An aspartate sits on a strand near the start of the target's chain, with a helix close by. The target is a STAS/SEC14 domain-containing protein from Aquimarina, and the binder is a nanobody.

Target sequence: MIATYDLDFCHIQIYNDYLVVTMNEGITVVPEHQNIMPGLVEQHFKNKPFVYISNRIHSYSVNPTTHLKSSKIENLIGIAVVSDNTLQKNQTKIEKAFFSKAFEYFTTMEEALQWKDSMIKNHSH

Starting nanobody: EVQLVESGGGVVQPGGSLRLSCVASRIDFSRNVFAWYRQTPGNQRDWLATIFSAGTTNYADSVKGRFTVSRDNAKNTVYLQMNSLRPEDTALYYCRDLNGRYWGQGTLVTVSS

In silico complex, binder last:
């Protein structure tokens, strides 16, 4: 773990080729929440591919149009959702339609990290 | 202990400008990421702007184009330049260290008609 950030709506953990975002209990994620992403990308992932892992351990809502904004981040190559909650599984099906790159659902962080490794390997030269 | 001290608040007419300062102590200022928030009575704190250690900035849509965040690592200070102020900008303004859990005590900005 390289760095952490505490925002008013989430906690962010930074790693070499991925970040883990844990949204706070009871929030609604909207496109404005992505406004911090260009700065994070410039500081930690400049000119290299990375994966965003959504660790959904709390109850919250996502406005799926948020992912249209995320799609514009050139070196974000995929989003993984980690949850064992069937409501979150159904929500991610809707969200996937709004993200133009790889978007996958997993029940464990281990599976998401294996997927992240595959995505980075297949992308990097 | 870590301290964040905001200053520069005051009373200003609509259309006016103010510059807020946040001086940080007992922190690795040059590596840390800072943000400005504001709070009106009865509401949660709203994020306004973030400045990263490399100088990259991000803004909430409500203040983009009017507010500018900057930093001076030699003075351990973060600034918020507020232009074209409106009555709805009246609030208590806070700075925050996003790498830690530290808030300042706030500085009051009043924009009176």
């Amino acid at each position: 773990m390289i760095a952490t950030y505490d925002l008013d709506f989430c906690h962010i953990q930074i790693y070499n080729d991925y970040l883990v975002v844990t949204m706070n209990e009871g929030i609604t994620v909207v496109p404005e929440h992505q406004n911090i992403m260009p700065g994070l990308v410039e500081q930690h992932f400049k000119n290299k591919p990375f994966v965003y892992i959504s660790n959904r351990i709390h109850s919250y809502s996502v406005n799926p149009t948020t992912h249209l904004k995320s799609s514009k981040i050139e070196n974000l190559i995929g989003i993984a959702v980690v949850s064992d909650n069937t409501l979150q599984k159904n929500q991610t099906k809707i969200e996937k339609a709004f993200f133009s790159k790889a978007f996958e659902y997993f029940t464990t962080m281990e599976e998401a990290l294996q997927w992240k490794d595959s995505m980075i390997k297949n992308h990097s030269h | 202990e870590v301290q964040l001290v905001e200053s520069g608040g005051g009373v200003v007419q609509p259309g006016g400008s103010l510059r807020l300062s946040c001086v940080a102590s007992r922190i690795d200022f040059s590596r840390n990421v800072f943000a400005w928030y504001r709070q009106t009575p009865g509401n949660q704190r709203d994020w306004l702007a973030t400045i990263f250690s490399a100088g990259t900035t991000n803004y909430a849509d409500s203040v983009k184009g009017r507010f500018t965040v900057s930093r001076d690592n030699a003075k351990n200070t973060v600034y918020l330049q507020m232009n074209s102020l409106r009555p709805e900008d009246t609030a208590l303004y806070y700075c925050r260290d996003l790498n830690g859990r530290y808030w300042g005590q706030g500085t009051l900005v009043t924009v009176s008609s």

Every structure here, and every verdict on whether binding rises, falls or holds, is computed rather than measured. Numbering runs sequentially along each chain, with no antibody scheme. Substitutions are always in the nanobody, and each mutant is built from and compared with the working design, the best so far. The starting nanobody cannot be placed reliably on the target, so its contacts are unknown.

## F52G + R96Q

What happens when CDR2 loses an aromatic ring and CDR3 a positive charge? F52G + R96Q is predicted to be damaging. The mutant has no dependable placement either, so contacts cannot tell us which loss matters.

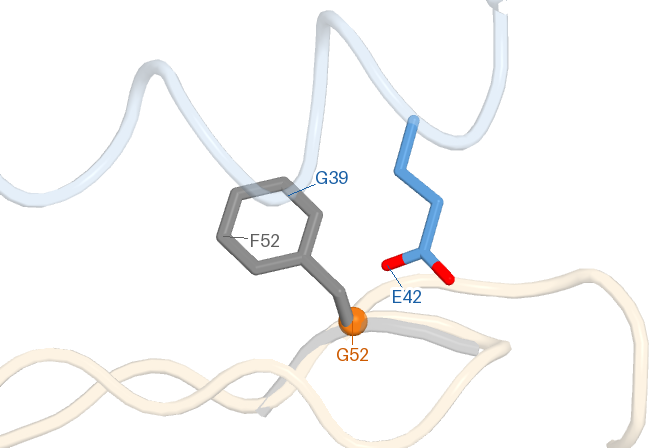
F52G near target G39 and E42, with the earlier binder overlaid on the mutant's pose, the old side chain in gray, the new residue in orange and target residues in blue. Only one of the repeated predictions is pictured each time, with dashes for its possible hydrogen bonds; a bond that most other predictions lack is treated as absent in the text.

## S53D + N99S

How does S53D + N99S fare, adding an acid to CDR2 and shortening a polar side chain in CDR3? This mutant is expected to be a weaker binder. Its position on the target stays uncertain, as does the reason.

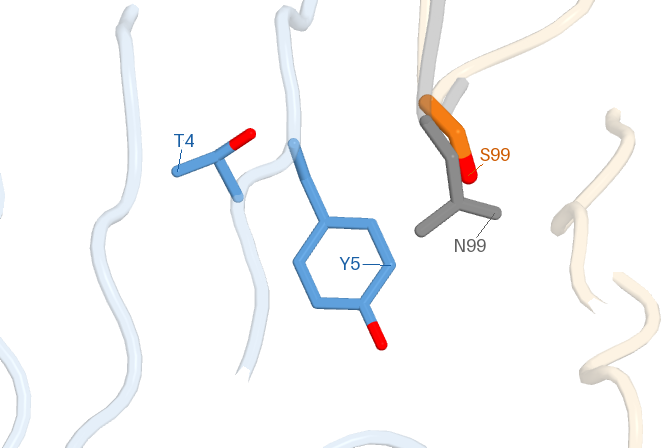
N99S beside target T4 and Y5.

## N32S + S53D + N58S

What if the same acid comes with two asparagines trimmed to serine, in CDR1 and CDR2? N32S + S53D + N58S is predicted to be tolerated, roughly matching the working design, and is not kept.

It does settle into a defined position. The nanobody's D53 hydrogen-bonds to target Q43, while S58 rests against target I36 and hydrogen-bonds to the backbone of I36 and G39. S32 makes no consistent contact.

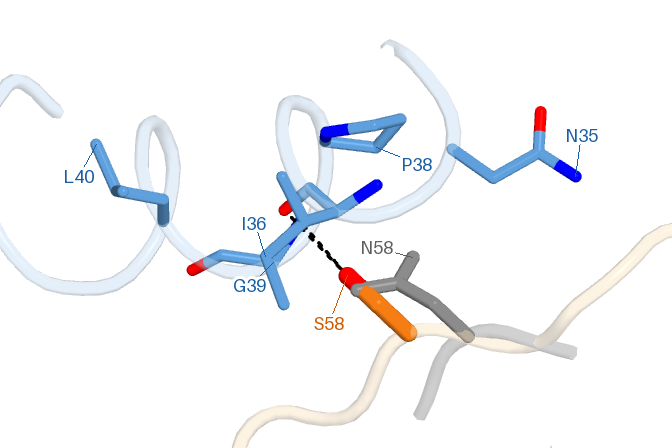
N58S with target N35, I36, P38, G39 and L40.

## R96E

What does reversing a CDR3 charge do on its own? R96E is predicted to be damaging. Repulsion from the target's acidic residues is plausible, but there is no trustworthy pose to check it against.

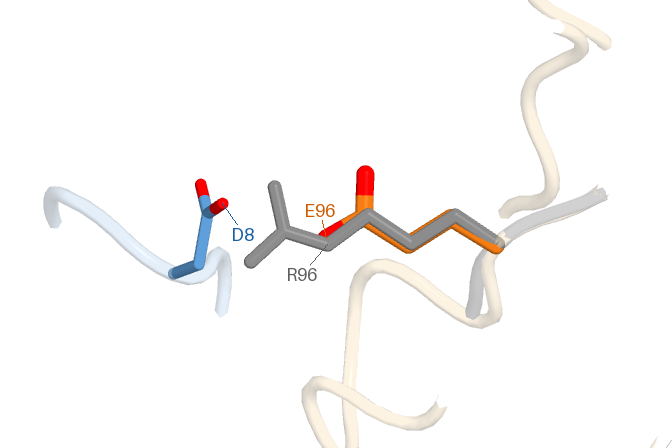
R96E near target D8, with the earlier binder overlaid on the mutant's pose.

## A54L + R96V + R101K

How about hydrophobic side chains at 54 and 96, with one base exchanged for another at 101? A weaker binder is expected from A54L + R96V + R101K. With three changes and no settled interface, the cause remains open.

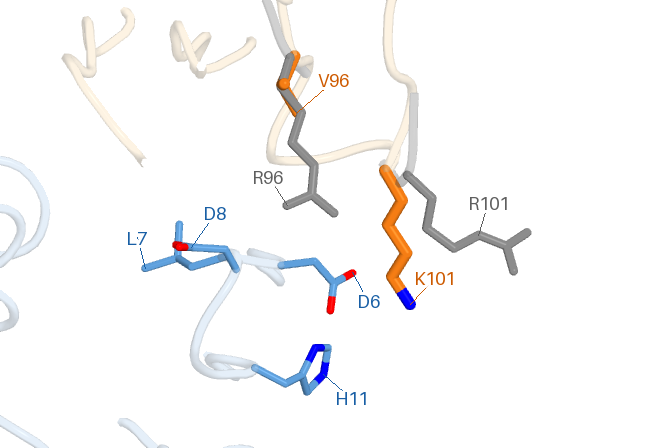
R101K and R96V with target D6, L7, D8 and H11.

## N58L

Does position 58 in CDR2 suit leucine, a nonpolar side chain about the size of asparagine? The prediction is that N58L is damaging. No clear binding mode emerges, which suggests that hydrophobicity here is not enough by itself.

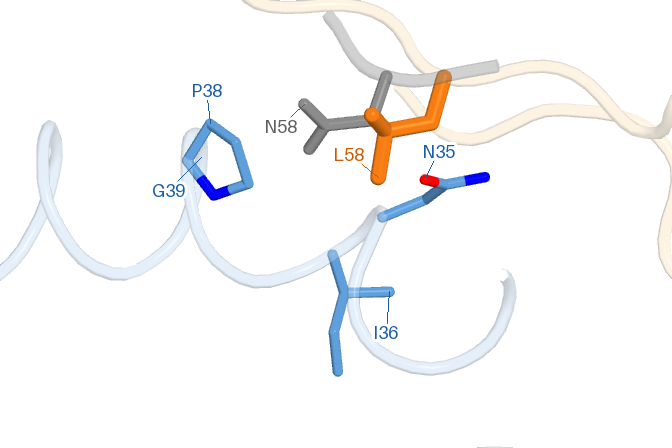
N58L beside target N35, I36, P38 and G39.

## N58W

What about a broad aromatic ring at the same position? N58W is also expected to be a weaker binder than the working design. Tryptophan may be awkward to fit, though the placement is too uncertain to show a clash.

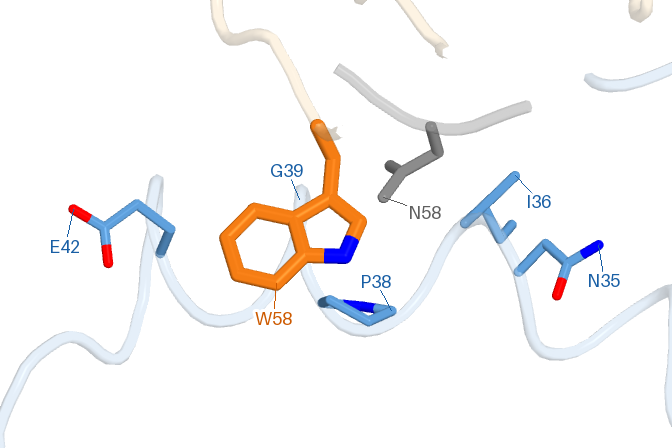
N58W with target N35, I36, P38, G39 and E42.

## N99T

Can threonine, still polar but branched close to the backbone, stand in for asparagine in CDR3? N99T is predicted to be damaging. There are no reliable contacts to explain why.

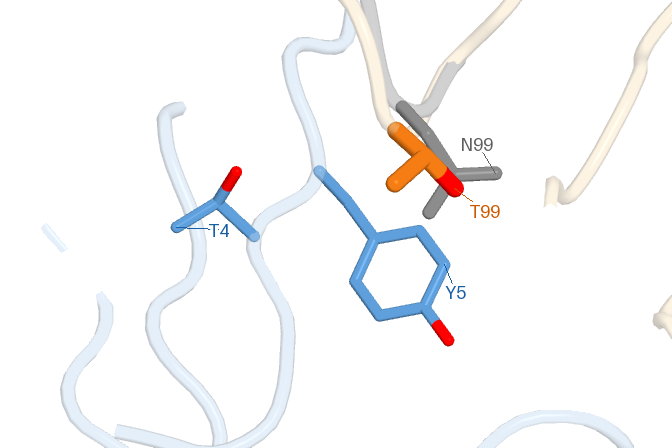
N99T next to target T4 and Y5.

## N99I

And isoleucine, which has no polar group at all? N99I is expected to give a weaker binder, again without a defined pose. All three mutants that replace N99 have lost ground, hinting that its amide or its backbone preferences suit this loop.

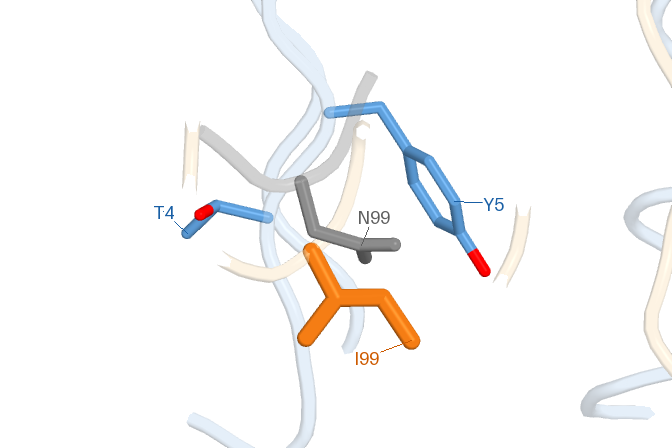
N99I alongside target T4 and Y5.

## N58I + R96K

What comes of pairing isoleucine at 58 with a smaller positive group at 96? N58I + R96K is predicted to be advantageous, and it becomes the working design.

The nanobody now has a defined position. I58 lies against I36 on the target's helix, while K96 forms a salt bridge with the strand aspartate, target D6, and hydrogen-bonds to its backbone. A nonpolar contact and a charge pair plausibly anchor two separate parts of the site, although neither substitution can take the credit alone.

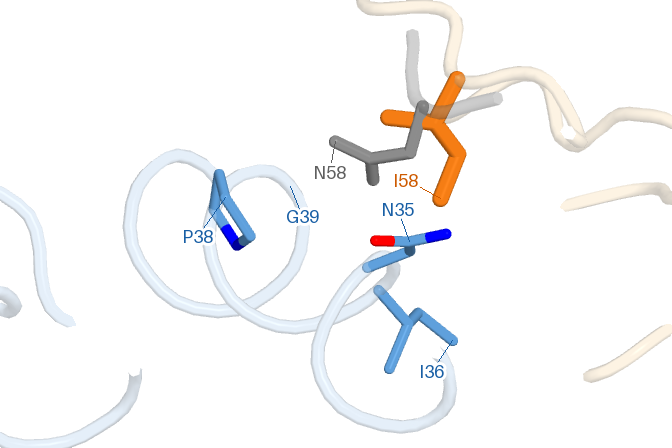
N58I with target N35, I36, P38 and G39.

## L98I + G100K + R101V

Three more CDR3 residues meet target D6: L98 through a backbone-to-backbone hydrogen bond, G100 by a glancing touch and R101 through a salt bridge. What does L98I + G100K + R101V do to this arrangement?

It is predicted to be severely damaging, and the defined pose disappears. Branching near the backbone at 98 or losing the flexible glycine could distort the loop, and the missing salt bridge may contribute.

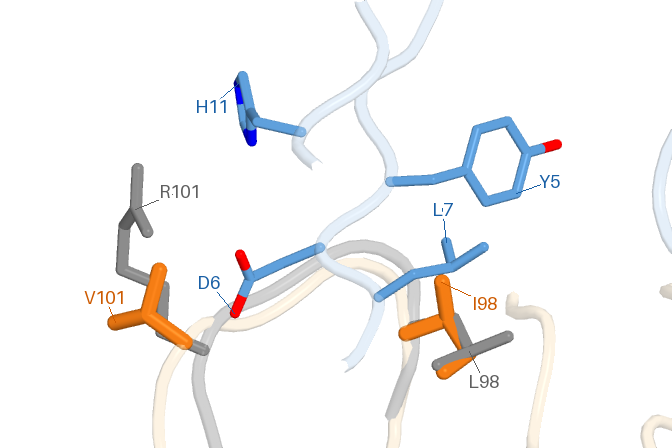
L98I and R101V overlaid on the working design's pose, with target Y5, D6, L7 and H11.

## F52Q + T56N + L98H

The nanobody's F52 lies across target I36, G39 and L40, T56 grazes target G39 and E42, and L98 pairs with the backbone of target D6. How does the interface take F52Q + T56N + L98H?

The result is expected to be a much weaker binder, with no reliable placement. A glycine such as G39 leaves a shallow spot on a helix that a flat ring can cover, and glutamine probably covers it poorly. The other two substitutions may share the blame.

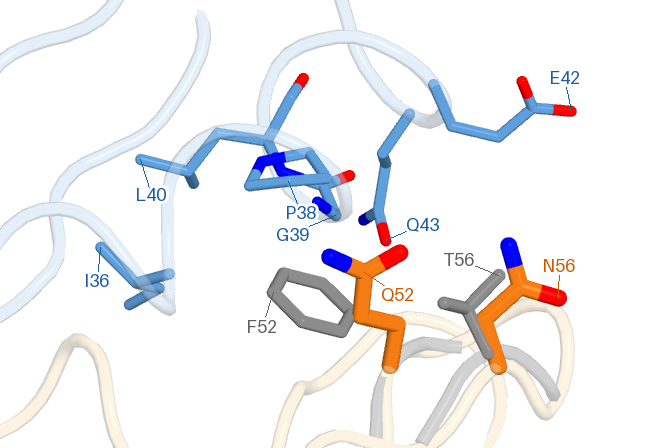
F52Q and T56N overlaid on the working design's pose, with target I36, G39, L40 and E42.

## S53D + K96R

S53 hydrogen-bonds to target Q43 through both backbone and side chain, and K96 engages target D6. What if S53D + K96R adds an acid and restores the original arginine?

This pair is predicted to be damaging, and the pose becomes uncertain. Because D53 reached Q43 in an earlier, tolerated mutant, suspicion leans toward arginine, whose broad tip may fit less well than lysine's. The pair does not separate the two effects.

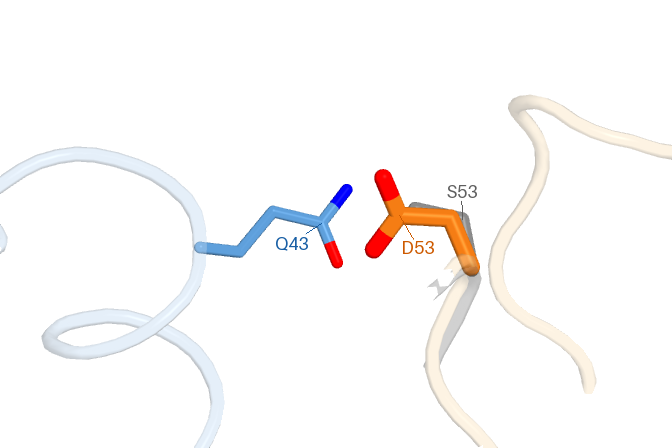
S53D overlaid on the working design's pose, beside target Q43.

## A54I

A54 in CDR2 only brushes target Q43. What does a larger nonpolar side chain do here?

A54I is expected to be a stronger binder and is carried into the working design. I54 sits against both E42 and Q43 of the target. Those residues have polar tips but hydrocarbon stems, and isoleucine probably covers surface that alanine cannot reach.

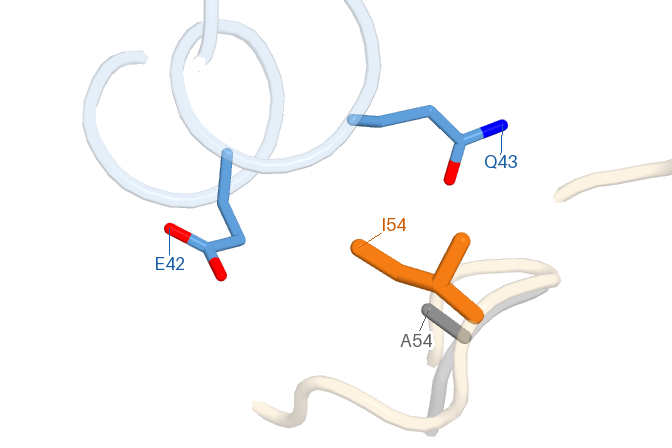
A54I with target E42 and Q43.

## V33K + I58H

V33 in CDR1 rests on target Y5, and I58 on target I36. How do these contacts respond to the more polar side chains of V33K + I58H?

The combination is predicted to be highly damaging. The nanobody no longer has a clear position, perhaps because burying a charge or a polar ring against these largely nonpolar partners is costly. Either substitution could be responsible.

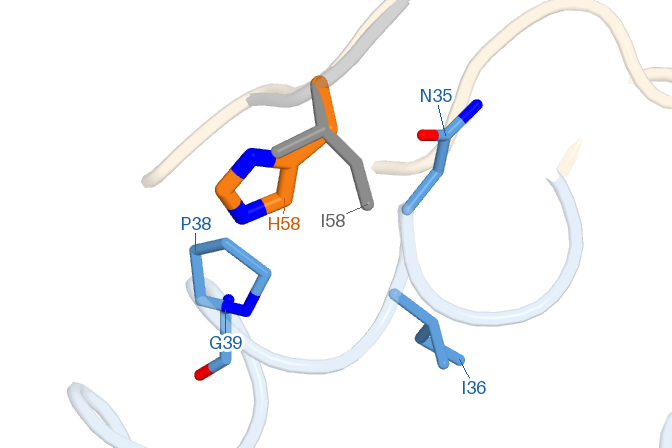
I58H overlaid on the working design's pose, with target N35, I36, P38 and G39.

## S53N + R101V

In the current working design, S53 hydrogen-bonds to target Q43 and R101 leans against target D6. Where does S53N + R101V lead?

It is expected to be a weaker binder and is set aside. N53 keeps a side-chain hydrogen bond to Q43 but loses the backbone one, V101 still touches D6, and the nanobody's T56 gains a hydrogen bond to target E42. The lost backbone bond, or the lost positive charge near an acid, may outweigh that gain.

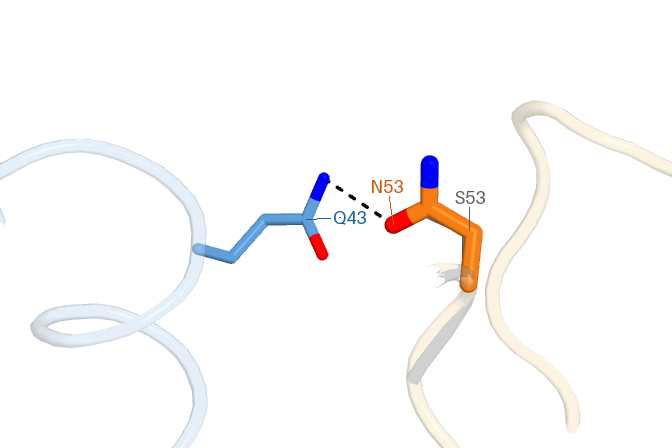
S53N beside target Q43.

## T50Y + S53N + R101V

T50 in CDR2 has no lasting contact with the target, while S53 and R101 meet target Q43 and D6 as before. What happens with T50Y + S53N + R101V?

This mutant is predicted to be strongly advantageous, and all three substitutions are kept. Y50 presses against target I36, N53 hydrogen-bonds to Q43, and V101 only skims D6. Elsewhere, framework W47 gains contact with target E32, and I58 with target N35.

Only T50Y distinguishes this from the previous mutant, so the tyrosine earns the credit in this background. Its ring probably fills space that threonine leaves empty and helps neighboring side chains settle onto the helix.

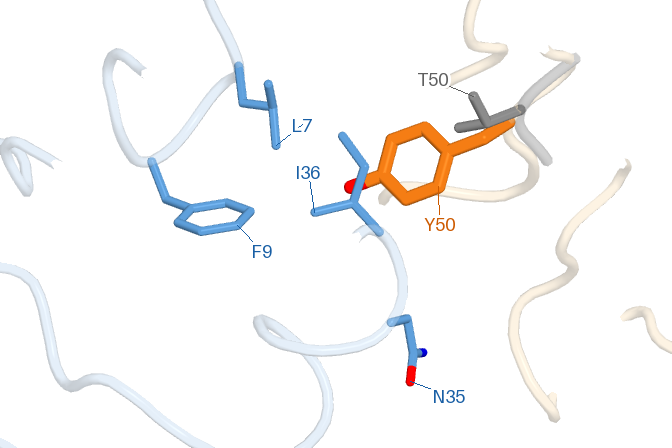
T50Y with target L7, F9, N35 and I36.

## What this target wants

The best design overall carries T50Y + S53N + A54I + N58I + R96K + R101V. It is expected to be a much stronger binder than the start, and its interface is modelled with confidence.

Final nanobody: EVQLVESGGGVVQPGGSLRLSCVASRIDFSRNVFAWYRQTPGNQRDWLAYIFNIGTTIYADSVKGRFTVSRDNAKNTVYLQMNSLRPEDTALYYCKDLNGVYWGQGTLVTVSS

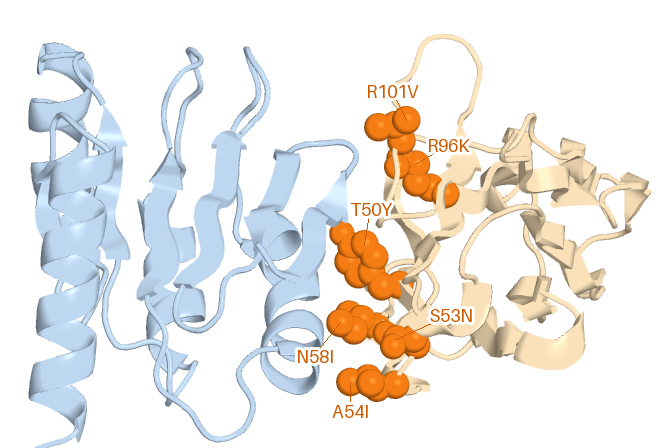
The final complex, with the target in pale blue, the nanobody in pale orange and side chains that differ from the start as orange spheres.

On the target's helix, the predictions favor aromatic and branched nonpolar side chains. The nanobody's Y50, F52 and I58 gather around target I36, with F52 extending over G39 and L40. At one end W47 covers target E32 and N35. At the other, I54 covers target E42 and Q43, and position 53 offers Q43 a hydrogen bond. Serine and asparagine both supply that bond, and neither S53N nor R101V is shown to help by itself.

Along the target's strand and the loop after it, the predictions favor more polar partners. Lysine at 96 pairs with target D6, L98 bonds to the D6 backbone and touches L7, and framework Y37 hydrogen-bonds to target D8. N99 bonds to the backbone of target T4 and joins V33 against target Y5.

The predictions argue against an acid at 96 and against replacing N99. With less certainty, because the changes came in groups, they also disfavor removing the ring at 52, making 33 and 58 polar together, and reworking CDR3 at 98 and 100. Hydrophobic bulk alone is not enough, as leucine and tryptophan at 58 suggest in the starting design. The favored binder combines close nonpolar packing on the helix with a lysine at the strand's aspartate.